Designing a nanobody against a nuclear transport factor 2 family protein

A tyrosine on one of the target's helices sits where two of the nanobody's loops, CDR2 and CDR3, come together, and it is touched by both. The target is a nuclear transport factor 2 family protein, and the site around this tyrosine is largely nonpolar.

Target sequence: MTDEEIRARNLATLHRALAAVGDVQAQMAHYTDDAVFEFPYAAPPGRVEGKQVITEYLTGALAIFEMKLTVTEVHATTDPDKFVAEFTSEGRVTTTGKPYSNTYISVVRFRDGLICSQKEFYNPNAAVEALTPDE

Starting nanobody: EVQLLESGGGEVQPGGSLRLSCAASGFTFDGGGSSWYRQAPGKQREWVSVIYSSSITFYAESVKGRFTISRDNAKNTLYLQMSSLRAEDTAVYYCAKSLGFFGVGPQYWGQGTLVTVKP

All structures and binding changes here come from computer prediction, not from laboratory measurement. Residues are numbered sequentially along each chain, not by an antibody scheme.

At the start, that tyrosine, target Tyr57, meets Tyr52 and Ile56 of CDR2 and Phe101 of CDR3. Binder Phe102 lies among target Phe39, Ala61, Phe65 and Tyr122, while framework Trp47 rests on target Pro44. Each trial modifies the best design so far, called the reference.

Trial 1 gives the binder asparagine in place of Ser55 and isoleucine in place of Leu99, and the variant is predicted to bind much more weakly. Ser55 only grazes target Glu56, as Leu99 does target Leu131 and Thr132. Such light contacts do not explain the loss, and the variant cannot be placed reliably.

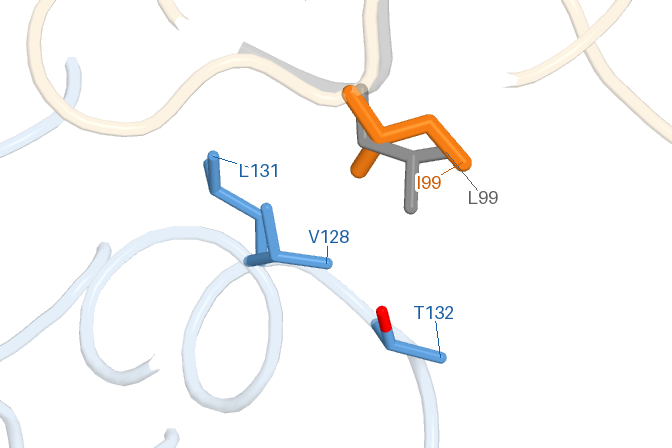
Isoleucine in place of Leu99, overlaid on the reference pose near target Leu131 and Thr132, with the old side chain gray, the new one orange and target residues blue. Throughout, dashed lines are the polar contacts of just the one model drawn; the text counts only contacts that most of the models share.

In trial 2, aspartate in place of Ser55 and arginine in place of Phe58 are expected to reduce affinity sharply. Phe58 covers target Pro45, Val48 and Val53. No dependable pose emerges, but arginine may suit that nonpolar patch poorly, and aspartate may repel target Glu56.

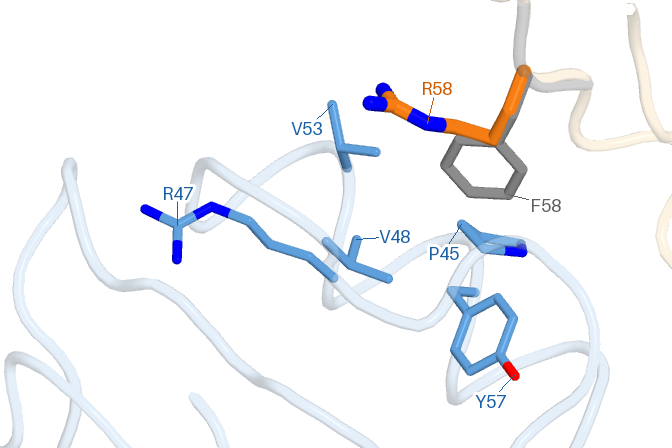
Arginine in place of Phe58, overlaid on the reference pose beside target Pro45, Val48 and Val53.

Trial 3, with glycine in place of Phe101 and serine in place of Val104, is predicted to be strongly deleterious. Phe101 lies along target Tyr57, Gly60, Ala61 and Ile64, and Val104 sits against target Pro124. Both substitutions remove hydrophobic surface, a plausible cause, although the new contacts are uncertain.

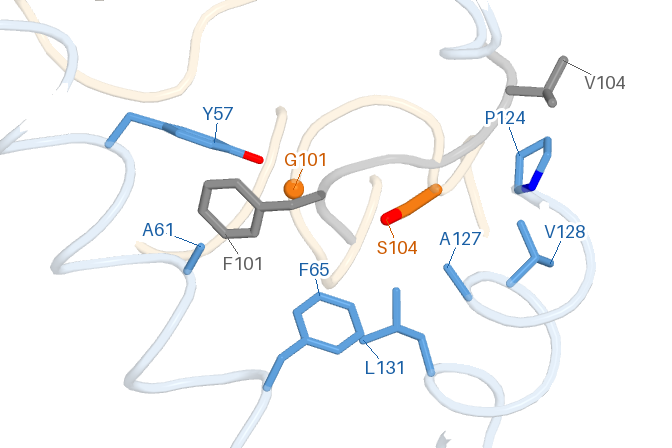
Glycine in place of Phe101 and serine in place of Val104, with target Tyr57, Ala61 and Pro124.

Trial 4 puts valine in place of Ser98, leucine in place of Gly100 and tyrosine in place of Val104, and is predicted to impair binding severely. Ser98 has no lasting target contact, Gly100 brushes target Leu131, and Val104 meets target Pro124. The added bulk may crowd or reshape CDR3, but there is no trustworthy pose to check.

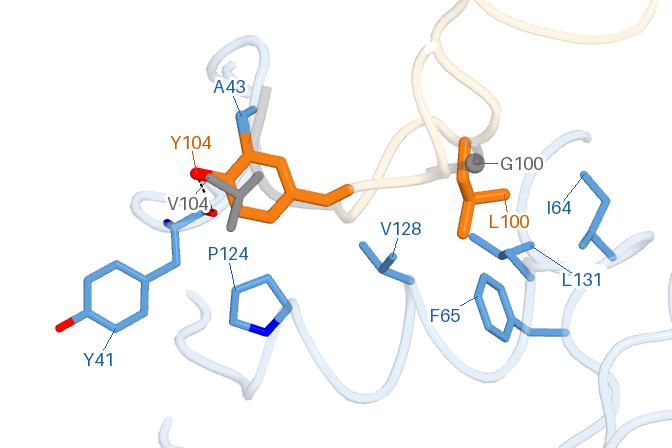
Tyrosine in place of Val104 and leucine in place of Gly100, with target Pro124, Val128 and Leu131.

For trial 5, with glutamine in place of Ile56, phenylalanine in place of Leu99 and tryptophan in place of Val104, far weaker binding is predicted. The variant's position is unresolved. Glutamine may forfeit Ile56's packing against target Glu56 and Tyr57, and the rings may be too large beside target Leu131 and Pro124. The starting design remains the reference.

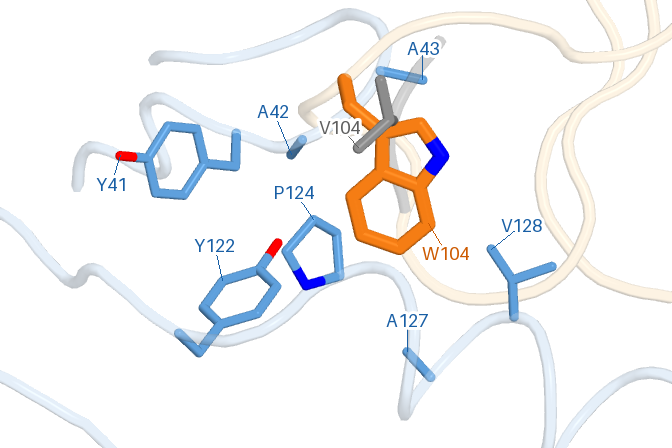
Tryptophan in place of Val104, overlaid on the reference pose near target Tyr122, Pro124 and Val128.

Trial 6 puts arginine in place of Ser55 and isoleucine in place of Gly103, and is predicted to improve binding. Arginine, like serine, only skims target Glu56. Gly103 makes a backbone hydrogen bond with target Ala43, whereas isoleucine nestles against target Phe65 and Tyr122 and bonds to the latter through its backbone. It takes these contacts from binder Phe102, which now bonds to Ala43. Added nonpolar packing may explain the gain, though neither substitution is isolated. Both enter the reference.

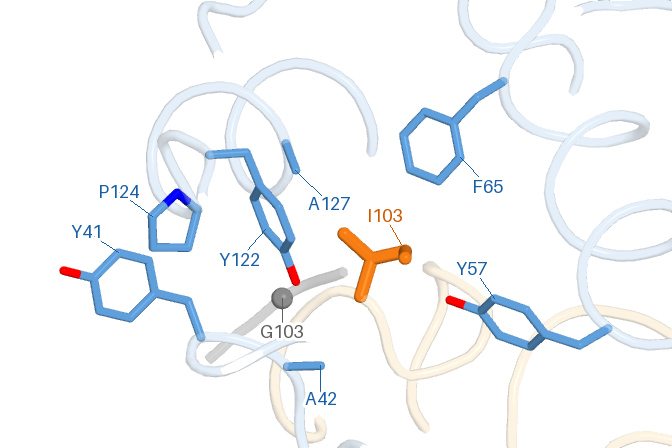
Isoleucine in place of Gly103, with target Phe65 and Tyr122.

In trial 7, leucine in place of Ile56, tryptophan in place of Phe58 and glutamate in place of Gly105 are expected to enhance affinity. Leucine keeps target Glu56 and adds Tyr57, while tryptophan reaches beyond target Pro45 and Val48 to Val53. Binder position 105 still hardly meets target Ala43. Fuller coverage by CDR2 is a reasonable explanation, and all three substitutions are carried forward.

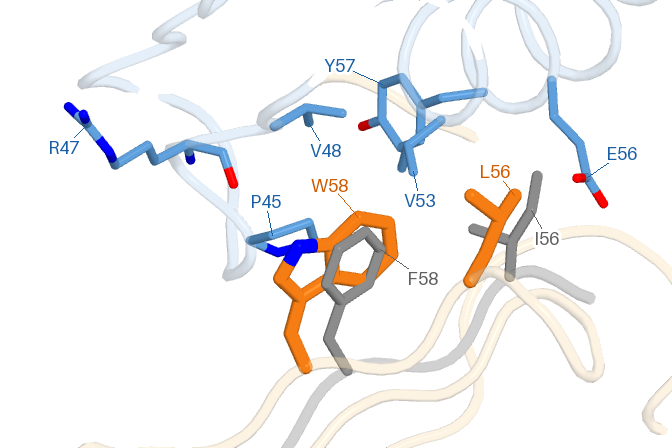
Tryptophan in place of Phe58 and leucine in place of Ile56, with target Pro45, Val53, Glu56 and Tyr57.

Trial 8 tests phenylalanine in place of Leu56 and leucine in place of Phe102, a pair predicted to be highly deleterious. In this reference Phe102 is back among target Phe39, Phe65 and Tyr122, and leucine may underfill that aromatic pocket. A ring at binder position 56 could also crowd target Glu56 and Tyr57. No reliable pose separates these possibilities.

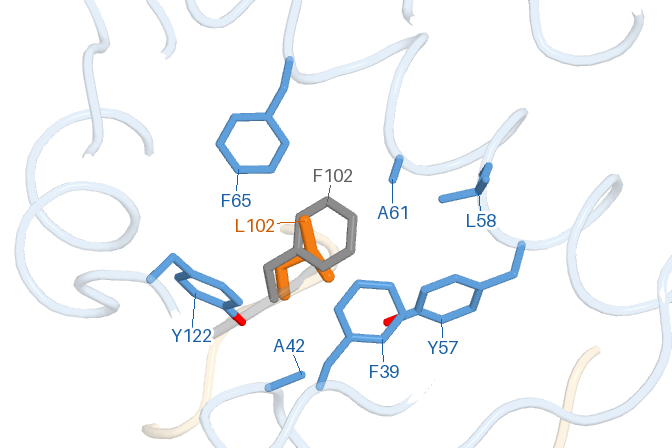
Leucine in place of Phe102, with target Phe39, Phe65 and Tyr122.

With glycine in place of Ile103 and serine in place of Val104, the trial 9 variant is predicted to bind far more weakly. In the current reference, Ile103 lies against target Ala127 and Val128, its backbone bonded to target Ala43, and Val104 covers target Pro124. The variant has no settled pose, perhaps because it gives up this nonpolar packing.

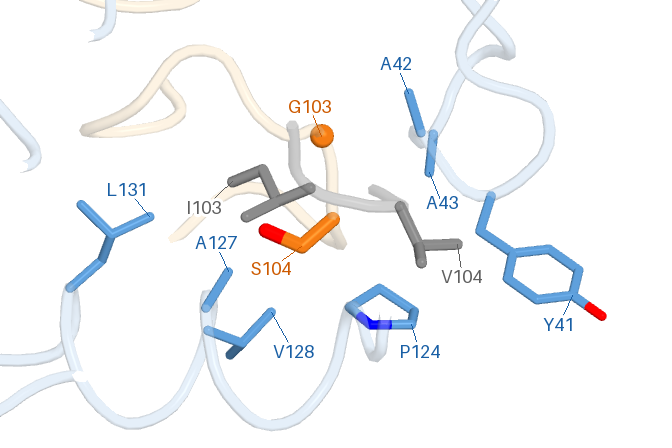
Glycine in place of Ile103 and serine in place of Val104, with target Pro124, Ala127 and Val128.

Trial 10 combines tyrosine in place of Trp58, glycine in place of Ile103 and alanine in place of Val104, and a large drop in affinity is expected. Tyrosine keeps target Pro45 but loses Val48 and Val53. Glycine retains only the bond to target Ala43, and alanine loses the packing against target Pro124. The backbone bond apparently cannot compensate for so much lost side-chain contact.

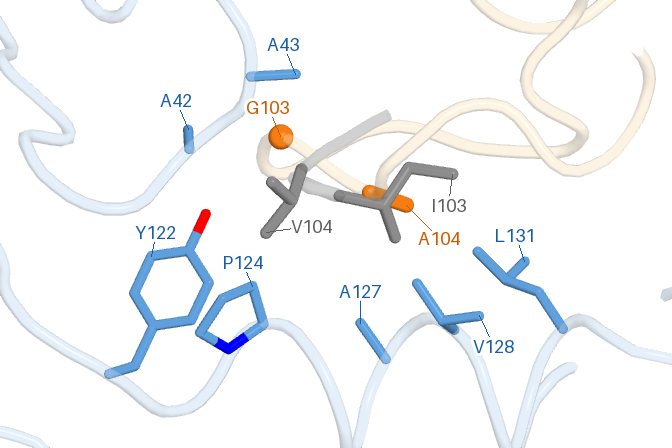
Glycine in place of Ile103 and alanine in place of Val104, with target Ala43, Pro124 and Val128.

In trial 11, serine in place of Arg55 and valine in place of Ile103 give a design predicted to bind more tightly. A salt bridge to target Glu56 becomes a hydrogen bond. Valine keeps the bond to target Ala43 and the contact with Val128, but releases Ala127. These contacts do not clearly explain the gain. This design becomes the reference.

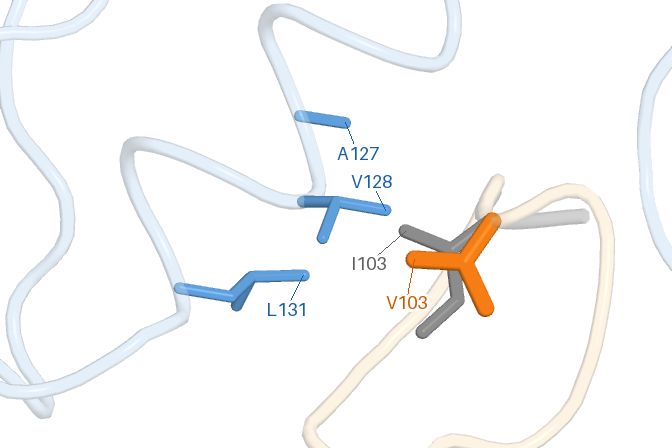
Valine in place of Ile103, with target Ala127, Val128 and Leu131.

Trial 12, with lysine in place of Tyr52 and proline in place of Val103, is predicted to impair binding greatly. Lysine still meets target Tyr57. Proline, which has no backbone NH, loses the bond to target Ala43 and shifts to Ala42, Tyr57 and Tyr122. Binder Phe102 loses its own bond to Tyr122, and binder Phe101 leaves target Ile64, suggesting a distorted CDR3.

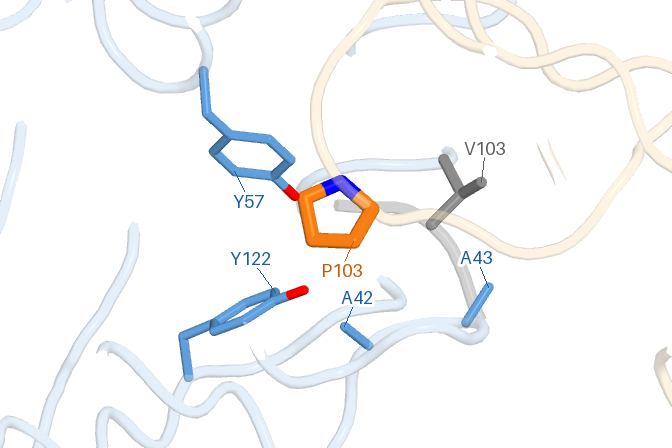
Proline in place of Val103, with the reference binder overlaid on the new pose near target Ala42, Ala43, Tyr57 and Tyr122.

Trial 13 puts glycine in place of both Phe101 and Val103, and is expected to reduce affinity steeply. The ring's broad contact from target Tyr57 to Ile64 gives way to glancing touches, and binder Tyr52 and Leu56 also leave Tyr57. The bond to target Ala43 survives, so lost packing and a looser loop are likely causes.

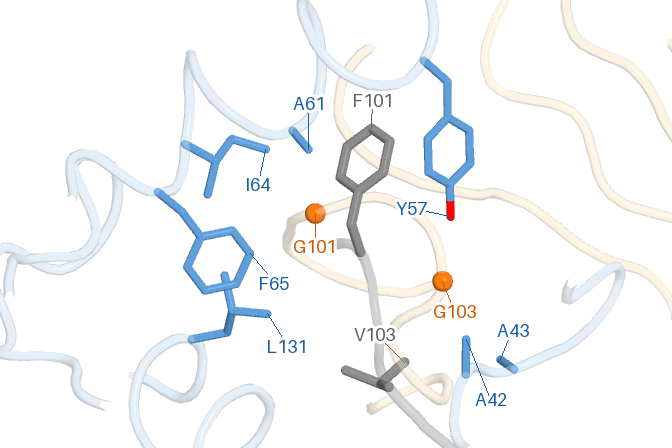
Glycine in place of Phe101 and Val103, with target Ala43, Tyr57, Ala61 and Ile64.

In trial 14, tyrosine in place of Gly32 in CDR1 and glycine in place of Glu105 are predicted to be deleterious. Tyrosine gains a contact with target Ile64. However, Gly105 takes over the backbone bond to target Ala43 from binder Val103, and binder Trp58 loses a contact with target Tyr57. The rearrangement may cost more than the new contacts supply.

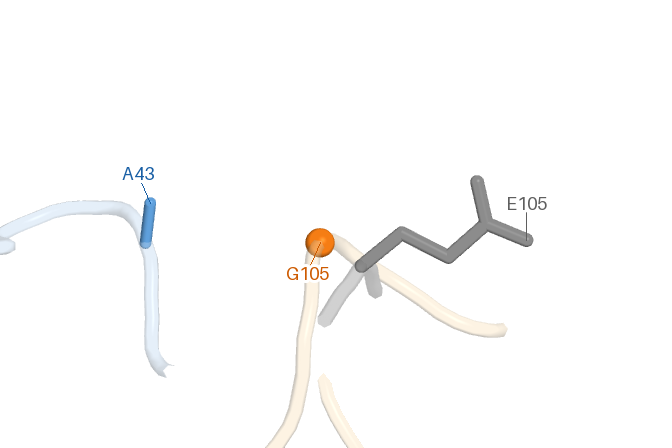
Glycine in place of Glu105, with target Ala43.

Trial 15 has isoleucine in place of Phe101 and leucine in place of Phe102, and much weaker binding is predicted. The variant cannot be positioned with confidence. Both replacements are hydrophobic, which suggests that size or ring shape matters along target Tyr57 to Ile64, beside target Phe39 and Phe65, or at both places.

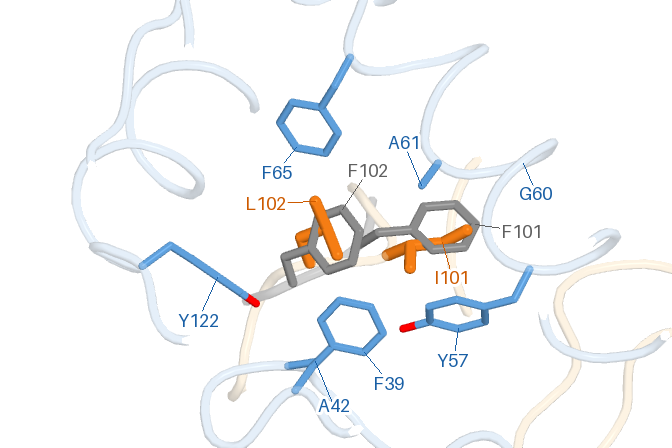
Isoleucine in place of Phe101 and leucine in place of Phe102, with target Phe39, Tyr57, Phe65 and Tyr122.

Threonine in place of Ser55 and glutamine in place of Leu56, in trial 16, are predicted to impair binding heavily. Ser55 hydrogen-bonds to target Glu56, and Leu56 leans on that residue and target Tyr57. As in trial 5, glutamine may be too polar here, though it is never tested alone and no credible pose results.

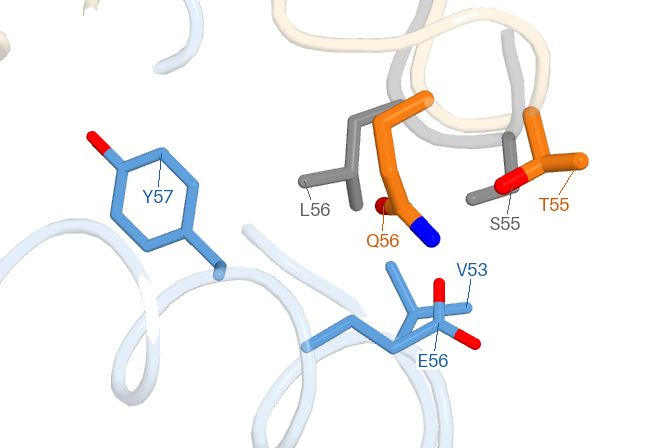
Glutamine in place of Leu56 and threonine in place of Ser55, overlaid on the reference pose beside target Val53, Glu56 and Tyr57.

The best design is that of trial 11, which is predicted to bind far more tightly than the start and has a confidently modelled interface. It differs from the start by Leu56, Trp58, Val103 and Glu105.

Final nanobody: EVQLLESGGGEVQPGGSLRLSCAASGFTFDGGGSSWYRQAPGKQREWVSVIYSSSLTWYAESVKGRFTISRDNAKNTLYLQMSSLRAEDTAVYYCAKSLGFFVVEPQYWGQGTLVTVKP

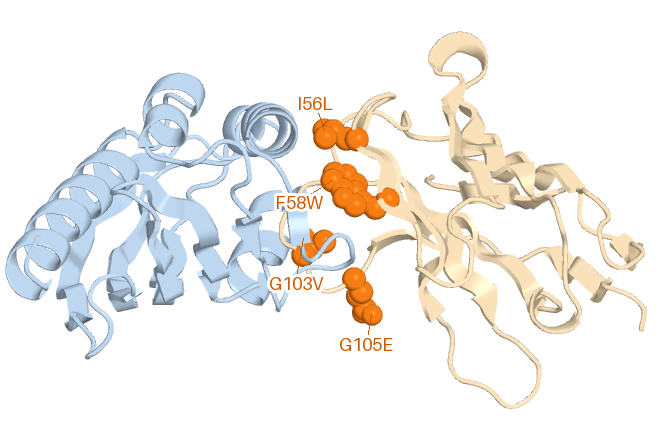
The final complex, with the target pale blue, the binder pale orange and side chains that differ from the start as orange spheres.

For this target, the predictions favor a hydrophobic CDR3: phenylalanine at binder position 101 along the helix bearing target Tyr57, and another at 102 among target Phe39, Phe65 and Tyr122. They favor a branched nonpolar residue at binder position 103, its backbone free to bond with target Ala43, and valine at 104 against target Pro124. In CDR2 they favor Tyr52 and Leu56 on target Tyr57, Ser55 bonded to target Glu56, and Trp58 across target Pro45, Val48 and Val53.

The predictions disfavor polar or charged replacements at binder positions 56 and 58, loss of the rings at 101 and 102, glycine or proline at 103, and smaller or much larger residues at 104. Because every trial combines substitutions, each of these preferences remains an inference.